# Antibody design against ParE from *Aminicella lysinilytica*

The target is the plasmid stabilization system protein ParE from *Aminicella lysinilytica*.

Target sequence: MGKCSISFASPAKDDIMQIRTYISNVLKNKKAARDTIDIIERAVMSLSEMPERGRKVLDEDIDAQGIRFIIAGNFVIFFRIDAESIIIIRILHNKRNWRELLQGDSKQVKE

Starting antibody Fv, heavy chain (HC) and light chain (LC): VH: EVQLQESGAELMKPGASVKISCKATGYDLDNNLMEWIKQRPGHSLEWIGEILLGLGQAYYNEKVKGKVTFTADASSNTAYMQLSSLTSEDSAVYYCARDDWVIDYWGQGTTLTVSS VL: DIELTQSPATLSVTPGDSVSLSCRASQSVSKLLHWYQQKSHESPRLLIKYASTLMSGIPSRFSGSGSGTDFTLSINSVETEDFGVYFCQQSYDLPSTFGGGTKLDIK

A model of the two together, with the target as the first chain:
């Protein structure tokens, strides 16, 4: 098994930006923002090897087939393995409602 | 340093319930999987399940369906495992363990003895 | 469930001998196979993670190899402190499972 390529879905790119901006600008802590992004980046890059170490999301209430996760500090990295590619789906603080965010299309919340 | 301190040995009668605690120090329980593992005398290790408090997610071995419940208290950084309707088959040492995508730290074990 | 079969069940050796312990999985677990040592009346201790990565503080006489279904823990020149039971564990899929163990005894 060679290294898998890593790509980010648009919501995951937005997630990273929001995390950095919140810590840097709202909490006024640029060092913590840098340290947090570094932890997340290292965890993401580690998925290029042995991505199956991520736990599957097993939930009777959501259809999250094939989605796995790993932890990076206070954040959860949700991803899918697609052939030789790792697709980062979301990067969310562990206190957020990740079930709702993974289940819902961000553009199709109808109630 | 990472440490997991379990509650002390328990002597119980059949049919009772018991709650084993596991206090974590040196890391935040919210950010790591907590594994629970059973070892009967002379037997191998048996995975009971895991909880990730930060995701509100608990996974149980089908073999313990209905017998085991995991809970945790973030404010005290303590995980709990409750076993109900105890039988002699529940007599074992029970470990809590931190899982950082591999089980790297173990509690000292809680010996449970169920006898009539 | 992924079954892990360890062999031999017991291995009697003299200090200074070199040994290999086997763990075979019923299906591929990639490299998500870990080795633990348990001495009498103690908790298990992680020796090797991900088939071959030696944990900090573990003597270099321990090594691991394998991928997929066949894994080996090797101890080069066994010391008296190495006697005990060795377990493999897979974290590839739930439920996580352990092998039956190999007891390393003094001859």

Every structure and every outcome below is an in silico prediction, taken from how a model judges the interface, and none has been measured at the bench.

## LC S96→L

The first design makes one mutation, LC S96→L, in CDR-L3; residues are counted sequentially along each chain. It is predicted to stabilize the complex and becomes the incumbent. In the starting antibody, S96 has no lasting contact with the target. L96 reaches the target's R55, but only lightly. The gain probably comes from swapping a small polar side chain for a larger greasy one at the edge of the interface, although so slight a contact explains it only in part.

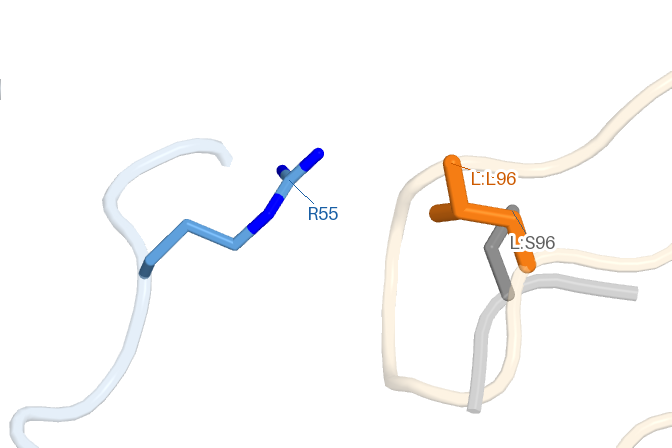
LC S96→L beside the target's R55, with the old side chain in gray, the new one in orange and the target residue in blue. Throughout, dashed lines are the polar contacts of just the one model drawn; the text goes by what most predictions agree on, which may be fewer bonds.

## HC D30→G, HC L33→Y and LC L32→F

This design combines two CDR-H1 mutations, HC D30→G and HC L33→Y, with LC L32→F in CDR-L1. Together they are predicted to destabilize the complex severely, and the incumbent stays. In the incumbent, D30 forms a salt bridge with the target's K95, L33 packs against R55, and LC L32 lies against M50, E52 and R53. The model finds no trustworthy placement for the mutant, so its new contacts can't be read. One possible reason is that the larger, polar-tipped ring at HC 33 fits poorly, but the three mutations are not separated.

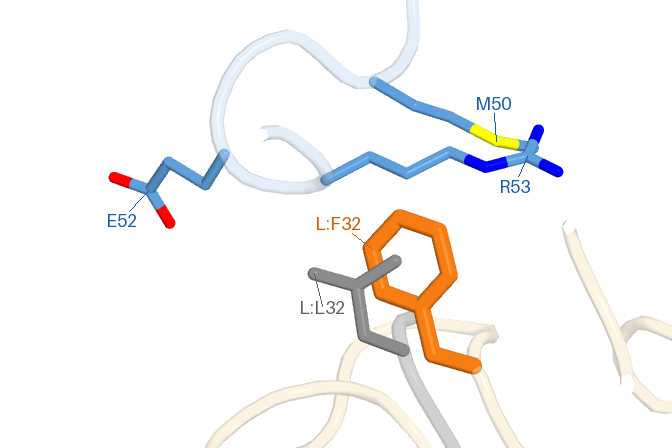
LC L32→F beside the target's M50, E52 and R53.

## HC N32→A

Here a single CDR-H1 mutation, HC N32→A, trims a polar side chain down to a methyl group. It is predicted to leave the complex about as stable as before, so the incumbent stays. N32 has no lasting contact with the target, and A32 only grazes I71. Nearby, HC W101 loses its packing on I71. The side chain at 32 probably contributes little directly, which would explain why removing most of it costs nothing clear.

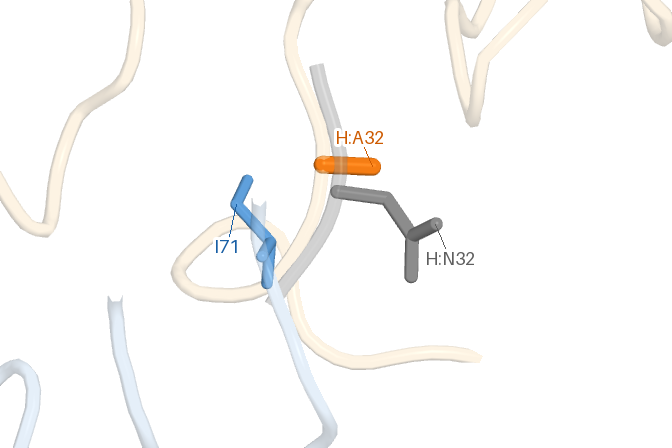
HC N32→A beside the target's I71.

## HC E50→Q, HC L55→V and LC Y92→H

This design pairs two CDR-H2 mutations, HC E50→Q and HC L55→V, with LC Y92→H in CDR-L3. It is predicted to destabilize the complex severely, and the incumbent stays. E50 forms a salt bridge with the target's R55. L55 packs on F69, V76 and W98, and its backbone hydrogen-bonds to W98. LC Y92 lies against E52. Again the model offers no dependable pose. Glutamine is nearly the size of glutamate but has no charge, so losing the salt bridge to R55 is a likely part of the damage, though the other two mutations may share it.

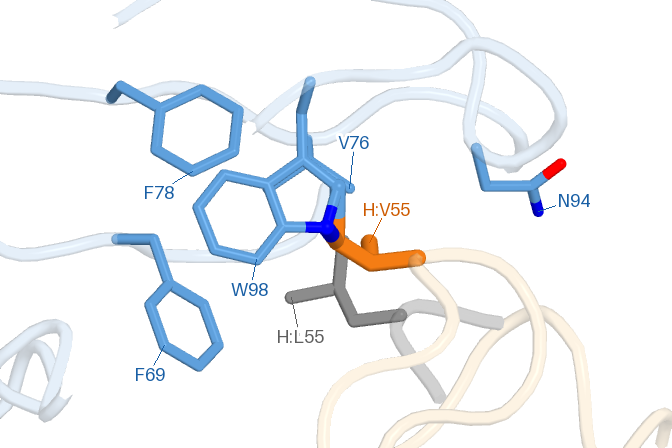
HC L55→V beside the target's F69, V76, F78, N94 and W98.

## HC D30→R, LC K31→H and LC Y92→E

The mutations are HC D30→R in CDR-H1, LC K31→H in CDR-L1 and LC Y92→E in CDR-L3. The design is predicted to destabilize the complex severely, leaving the incumbent in place. D30 pairs with the target's K95, LC K31 touches M50 lightly, and LC Y92 packs on E52. No reliable pose emerges for the mutant. Like charges may be to blame: R30 would bring a positive charge towards K95, and E92 a negative one towards E52. Which mutation matters most remains open.

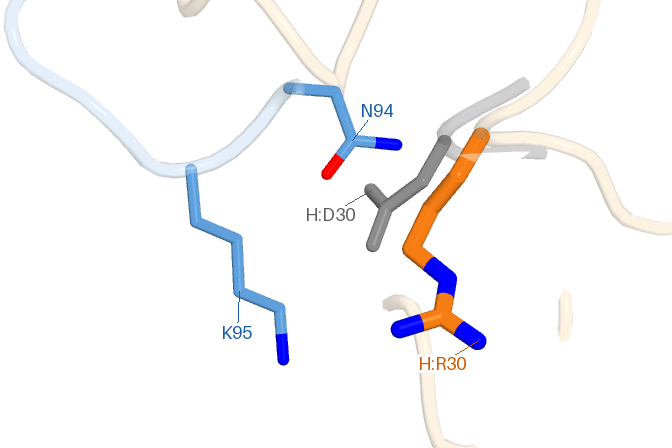
HC D30→R beside the target's N94 and K95.

## LC L96→Y

This design changes only LC L96→Y, at the CDR-L3 position already mutated from serine. It is predicted to destabilize the complex severely, so L96 stays in the incumbent. L96 makes just a light contact with the target's R55, and the tyrosine variant has no pose firm enough to interpret. Because the mutation stands alone, the loss belongs to it. The bulkier ring with its hydroxyl probably doesn't fit where leucine does, but the contacts can't confirm this.

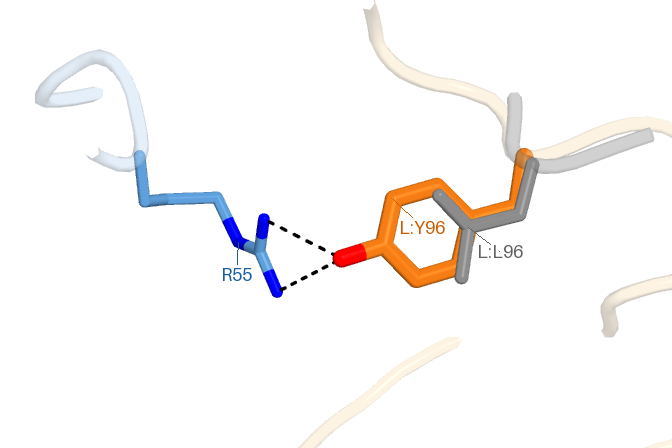
LC L96→Y beside the target's R55.

## HC D30→F and LC S30→K

HC D30→F in CDR-H1 is combined with LC S30→K in CDR-L1. The predicted stability of the complex is essentially unchanged, and the incumbent stays. On the heavy chain, D30 gives up its salt bridge with the target's K95, while F30 packs against that same lysine. On the light chain, S30 has no lasting contact, whereas K30 packs on E52 and forms a salt bridge with it. One charge pair is lost and another gained, which may be why the two mutations roughly cancel.

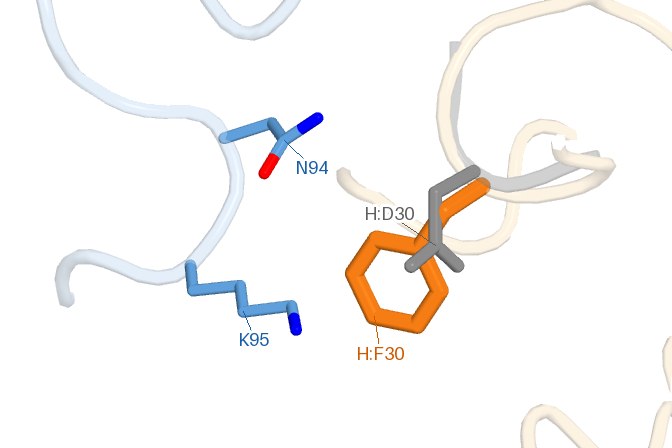
HC D30→F beside the target's N94 and K95.

## HC L29→I, HC L52→A and HC G54→V

This design joins HC L29→I in CDR-H1 with two CDR-H2 mutations, HC L52→A and HC G54→V. It is predicted to stabilize the complex and becomes the new incumbent. Position 29 has no lasting target contact before or after. L52 packs on F69 and I71, while the smaller A52 only brushes F69. G54 barely meets N94, but V54 packs on I71, V76 and N94. HC L33 also gains packing on F69, and HC L55 trades V76 for F78. The new greasy contact at 54 probably helps, but the mutations are not tested apart.

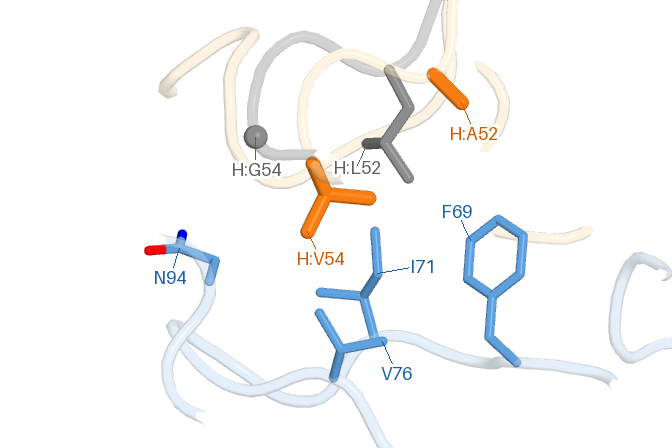
HC G54→V and HC L52→A beside the target's F69, I71, V76 and N94.

## HC L33→S and LC S91→Y

The mutations are HC L33→S in CDR-H1 and LC S91→Y in CDR-L3. Together they are predicted to destabilize the complex severely, and the incumbent stays. L33 packs on the target's R55 and F69; S33 merely touches I71. LC Y91 does better than S91, packing on R53 and R55 where the serine only grazed E52 and R55. HC W101 also gains a side-chain hydrogen bond to the backbone of I71, but HC L55 loses its backbone hydrogen bond to W98. The small, polar serine probably leaves a greasy spot poorly filled, though Y91 can't be cleared of blame.

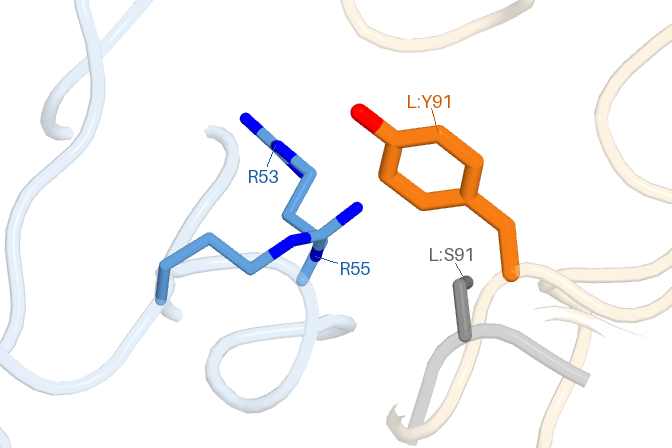
LC S91→Y beside the target's R53 and R55.

## HC E50→N, HC L55→I and HC Y59→Q

All three mutations fall in CDR-H2: HC E50→N, HC L55→I and HC Y59→Q. The design is predicted to destabilize the complex, so the incumbent stays. E50 packs on the target's R55 and forms a salt bridge with it, while N50 barely reaches it. I55 keeps the contacts of L55, including the backbone hydrogen bond to W98, and adds V76. Q59 still packs on L58, and its side chain hydrogen-bonds to the backbone of K56. HC Q57 moves from W98 to L58. With so much preserved elsewhere, the lost charge at 50 is the likeliest cause, but it is not isolated.

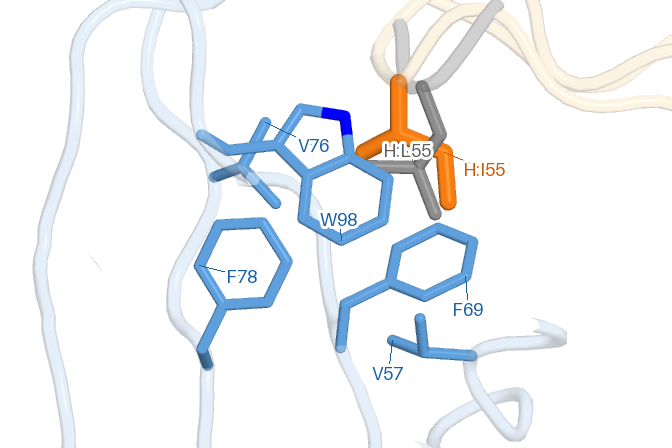
HC L55→I beside the target's V57, F69, V76, F78 and W98.

## HC L33→Q and LC Y92→F

This design carries HC L33→Q in CDR-H1 and LC Y92→F in CDR-L3. It is predicted to destabilize the complex, and the incumbent stays. L33 packs on the target's R55 and F69, whereas Q33 has only glancing contact with R55, F69 and I71. LC F92 packs on E52 just as Y92 does. The polar glutamine probably suits this greasy patch less well than leucine, although the loss of the tyrosine hydroxyl at LC 92 may also count.

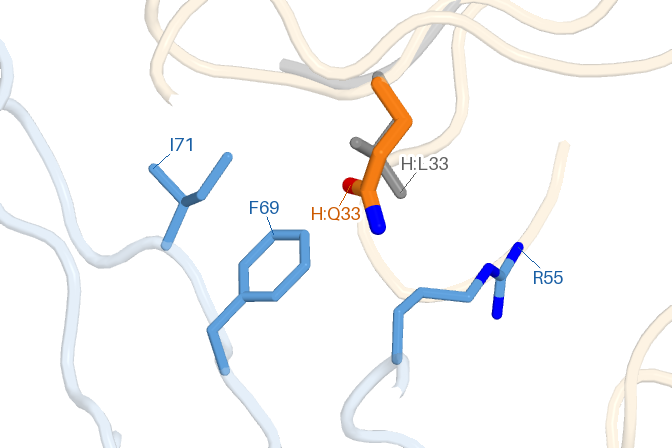
HC L33→Q beside the target's R55, F69 and I71.

## HC V54→N, HC W101→Y and LC L32→Y

One mutation falls in each of three loops: HC V54→N in CDR-H2, HC W101→Y in CDR-H3 and LC L32→Y in CDR-L1. The complex is predicted to be neither clearly stabilized nor destabilized, and the incumbent stays. N54 keeps I71 but loses V76 and N94. Y101 keeps R53 and I70, gives up packing on F69 and I71, and hydrogen-bonds through its side chain to the backbone of I71. LC Y32 keeps the packing of L32 on M50, E52 and R53 and adds hydrogen bonds to M50 and E52. Elsewhere, HC D30 loses its salt bridge with K95 and HC N31 its hydrogen bond to N94. New polar contacts probably offset the lost ones.

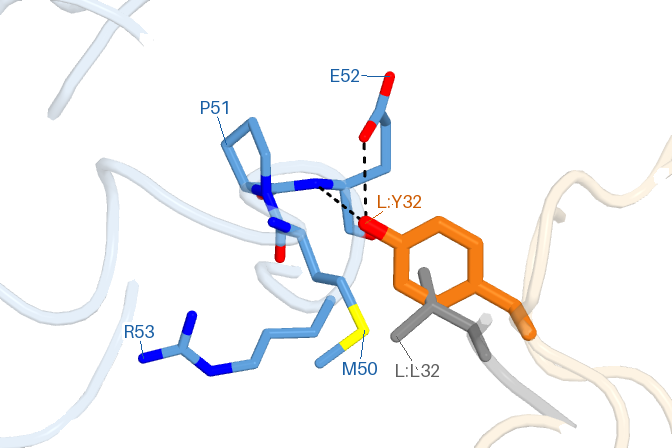
LC L32→Y beside the target's M50, P51, E52 and R53.

## HC N31→L and HC E35→W

Both mutations are in CDR-H1: HC N31→L and HC E35→W. They are predicted to destabilize the complex, and the incumbent stays. N31 hydrogen-bonds to the target's N74 and N94; L31 can only pack on them. E35 forms a salt bridge with R55, which W35 barely touches. HC Q57 turns from W98 to L58 and gains a side-chain hydrogen bond to the backbone of K56. Both mutations replace a polar or charged partner with a greasy one facing polar residues, a probable reason for the loss, but their shares are unknown.

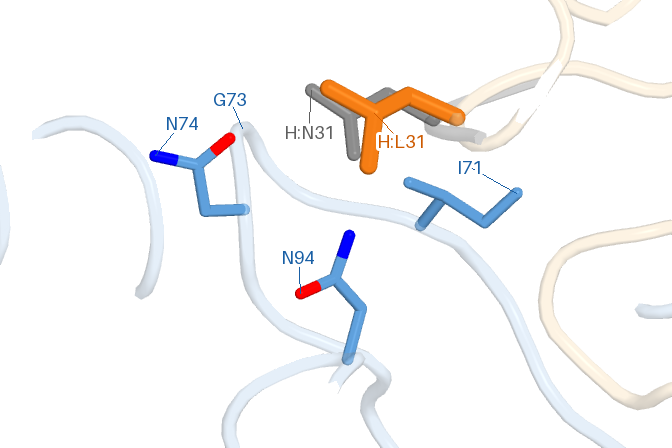
HC N31→L beside the target's I71, G73, N74 and N94.

## HC D99→K, HC W101→L and LC Y50→F

This design has two CDR-H3 mutations, HC D99→K and HC W101→L, plus LC Y50→F in CDR-L2. It is predicted to destabilize the complex, so the incumbent stays. D99 forms a salt bridge with the target's R55; K99 has no lasting contact, and HC E35 loses its own salt bridge with R55 too. L101 keeps R53 and I70 but drops F69 and I71. LC F50 packs on M50, as Y50 does, and also on R53. A positive lysine near R55 probably causes repulsion, though the smaller side chain at 101 may add to the loss.

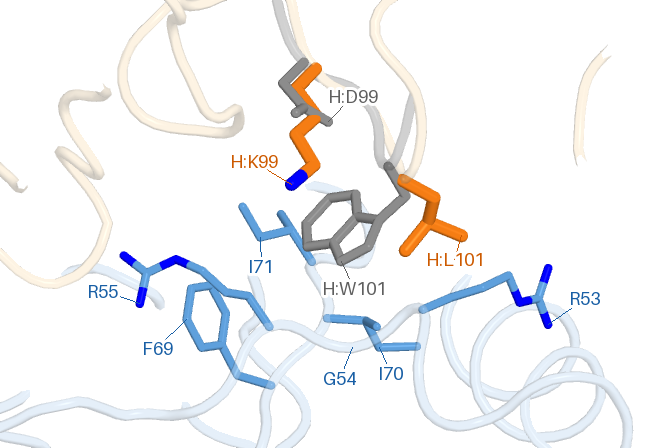
HC W101→L and HC D99→K beside the target's R53, G54, R55, F69, I70 and I71.

## HC D30→F

HC D30→F, in CDR-H1, is now made alone. It is predicted to leave the complex about as stable as before, and the incumbent stays. The salt bridge between D30 and the target's K95 disappears, and F30 only skims I71 and N94. The salt bridge probably contributes little overall, perhaps because it lies at the interface's edge, where water can compete for the charges.

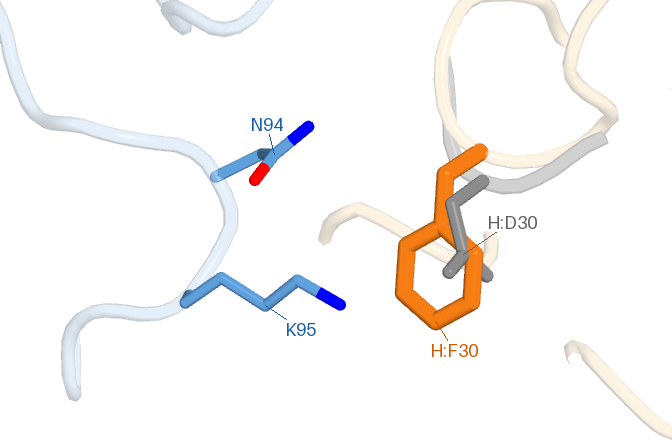
HC D30→F beside the target's N94 and K95.

## HC N32→A and HC W101→E

This design returns to HC N32→A in CDR-H1 and adds HC W101→E in CDR-H3. It is predicted to stabilize the complex and becomes the new incumbent. Position 32 only grazes the target's I71, before and after. W101 packs on R53, F69, I70 and I71; E101 keeps only R53 but forms a salt bridge with it. That opposite-charge pairing probably outweighs the lost greasy contact. N32→A alone made no clear difference in an earlier background, which points to W101→E without proving it.

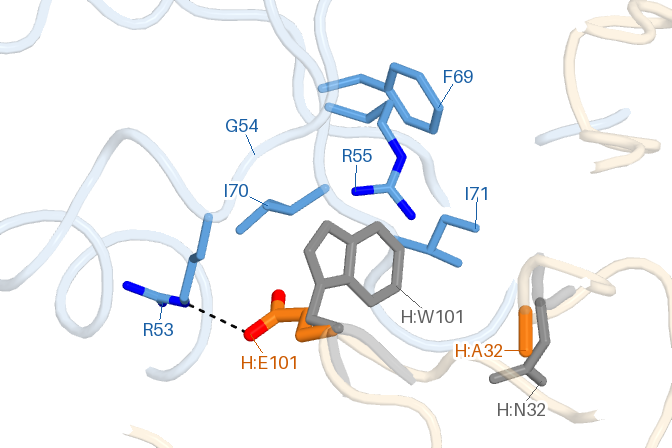
HC W101→E and HC N32→A beside the target's R53, G54, R55, F69, I70 and I71.

## LC S30→K and LC S91→G

Both mutations are in the light chain: LC S30→K in CDR-L1 and LC S91→G in CDR-L3. No clear change in stability is predicted, and the incumbent stays. S30 touches the target's M50 lightly, while K30 packs on E52 and forms a salt bridge with it. G91 grazes E52 and R55 just as S91 does. HC L33 regains packing on R55. The new salt bridge probably adds little on balance, though a small cost from the glycine could be hiding a benefit.

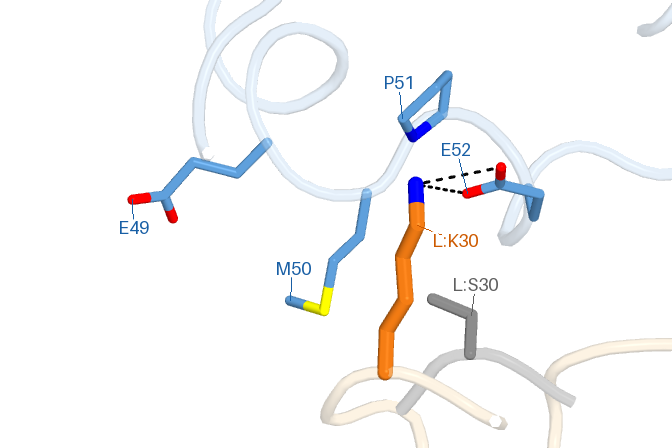
LC S30→K beside the target's E49, M50, P51 and E52.

## HC D30→F again

The same CDR-H1 mutation, HC D30→F, is now made with A32 and E101 present. The predicted stability again barely moves, and the incumbent stays. D30 gives up its salt bridge with the target's K95, F30 packs on that lysine instead, and HC E101 gains packing on I70. Contact with the lysine's carbon chain probably makes up for the lost charge pair.

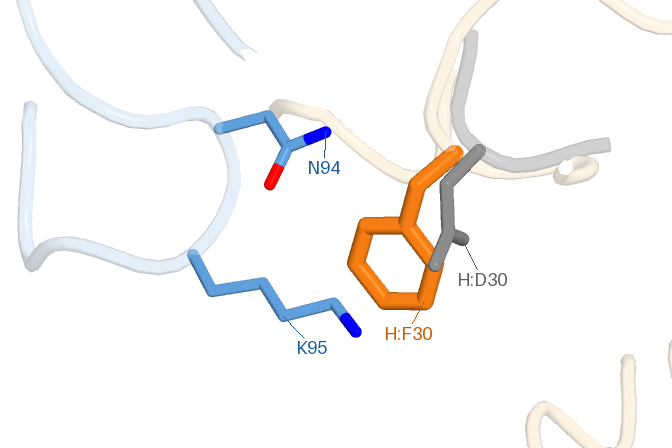
HC D30→F beside the target's N94 and K95.

## The final design

The best design is the last incumbent, carrying HC L29→I, N32→A, L52→A, G54→V and W101→E together with LC S96→L. Its complex is predicted to be far more stable than that of the starting antibody.

Final antibody Fv, HC and LC: VH: EVQLQESGAELMKPGASVKISCKATGYDIDNALMEWIKQRPGHSLEWIGEIALVLGQAYYNEKVKGKVTFTADASSNTAYMQLSSLTSEDSAVYYCARDDEVIDYWGQGTTLTVSS VL: DIELTQSPATLSVTPGDSVSLSCRASQSVSKLLHWYQQKSHESPRLLIKYASTLMSGIPSRFSGSGSGTDFTLSINSVETEDFGVYFCQQSYDLPLTFGGGTKLDIK

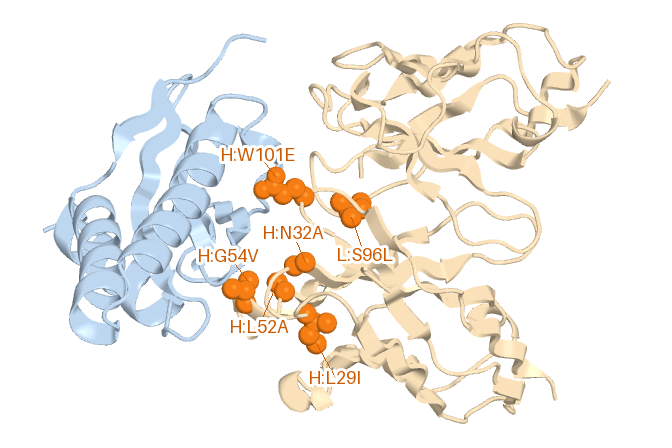
The whole final complex, with the target in pale blue, the binder in pale orange and the side chains that differ from the start as orange spheres.

## What this target wants from a binder

The predictions favor acids around the target's two arginines. HC E35, E50 and D99 all pair with R55, and every design that replaces one of them is predicted to be worse, though always with other mutations present. At HC 101, glutamate facing R53 appears in a better design than tryptophan does.

Next to these charges, the predictions favor greasy side chains of the right size. Leucine is the best choice seen at HC 33: tyrosine, serine and glutamine all appear in losing designs, never alone. HC V54 and L55 cover the patch formed by F69, I71, V76, F78 and W98. Valine at 54 arrives with a gain, but asparagine there is tolerated in one combination. At LC 96, leucine beats both serine and tyrosine in single mutations, the clearest evidence here that size matters.

Some positions are more forgiving. HC D30 can become phenylalanine without clear cost, but arginine there, facing K95, appears only in a failed combination. Lysine at LC 30 gains a salt bridge with E52 without a clear benefit, a reminder that an extra contact is not always an improvement. LC Y92 is best kept, since histidine, glutamate and phenylalanine all occur in losing designs, though none is tested alone.

What the predictions advise against is placing positive charge near R55 or K95, neutralizing the acids that face R55, and putting polar side chains at HC 33.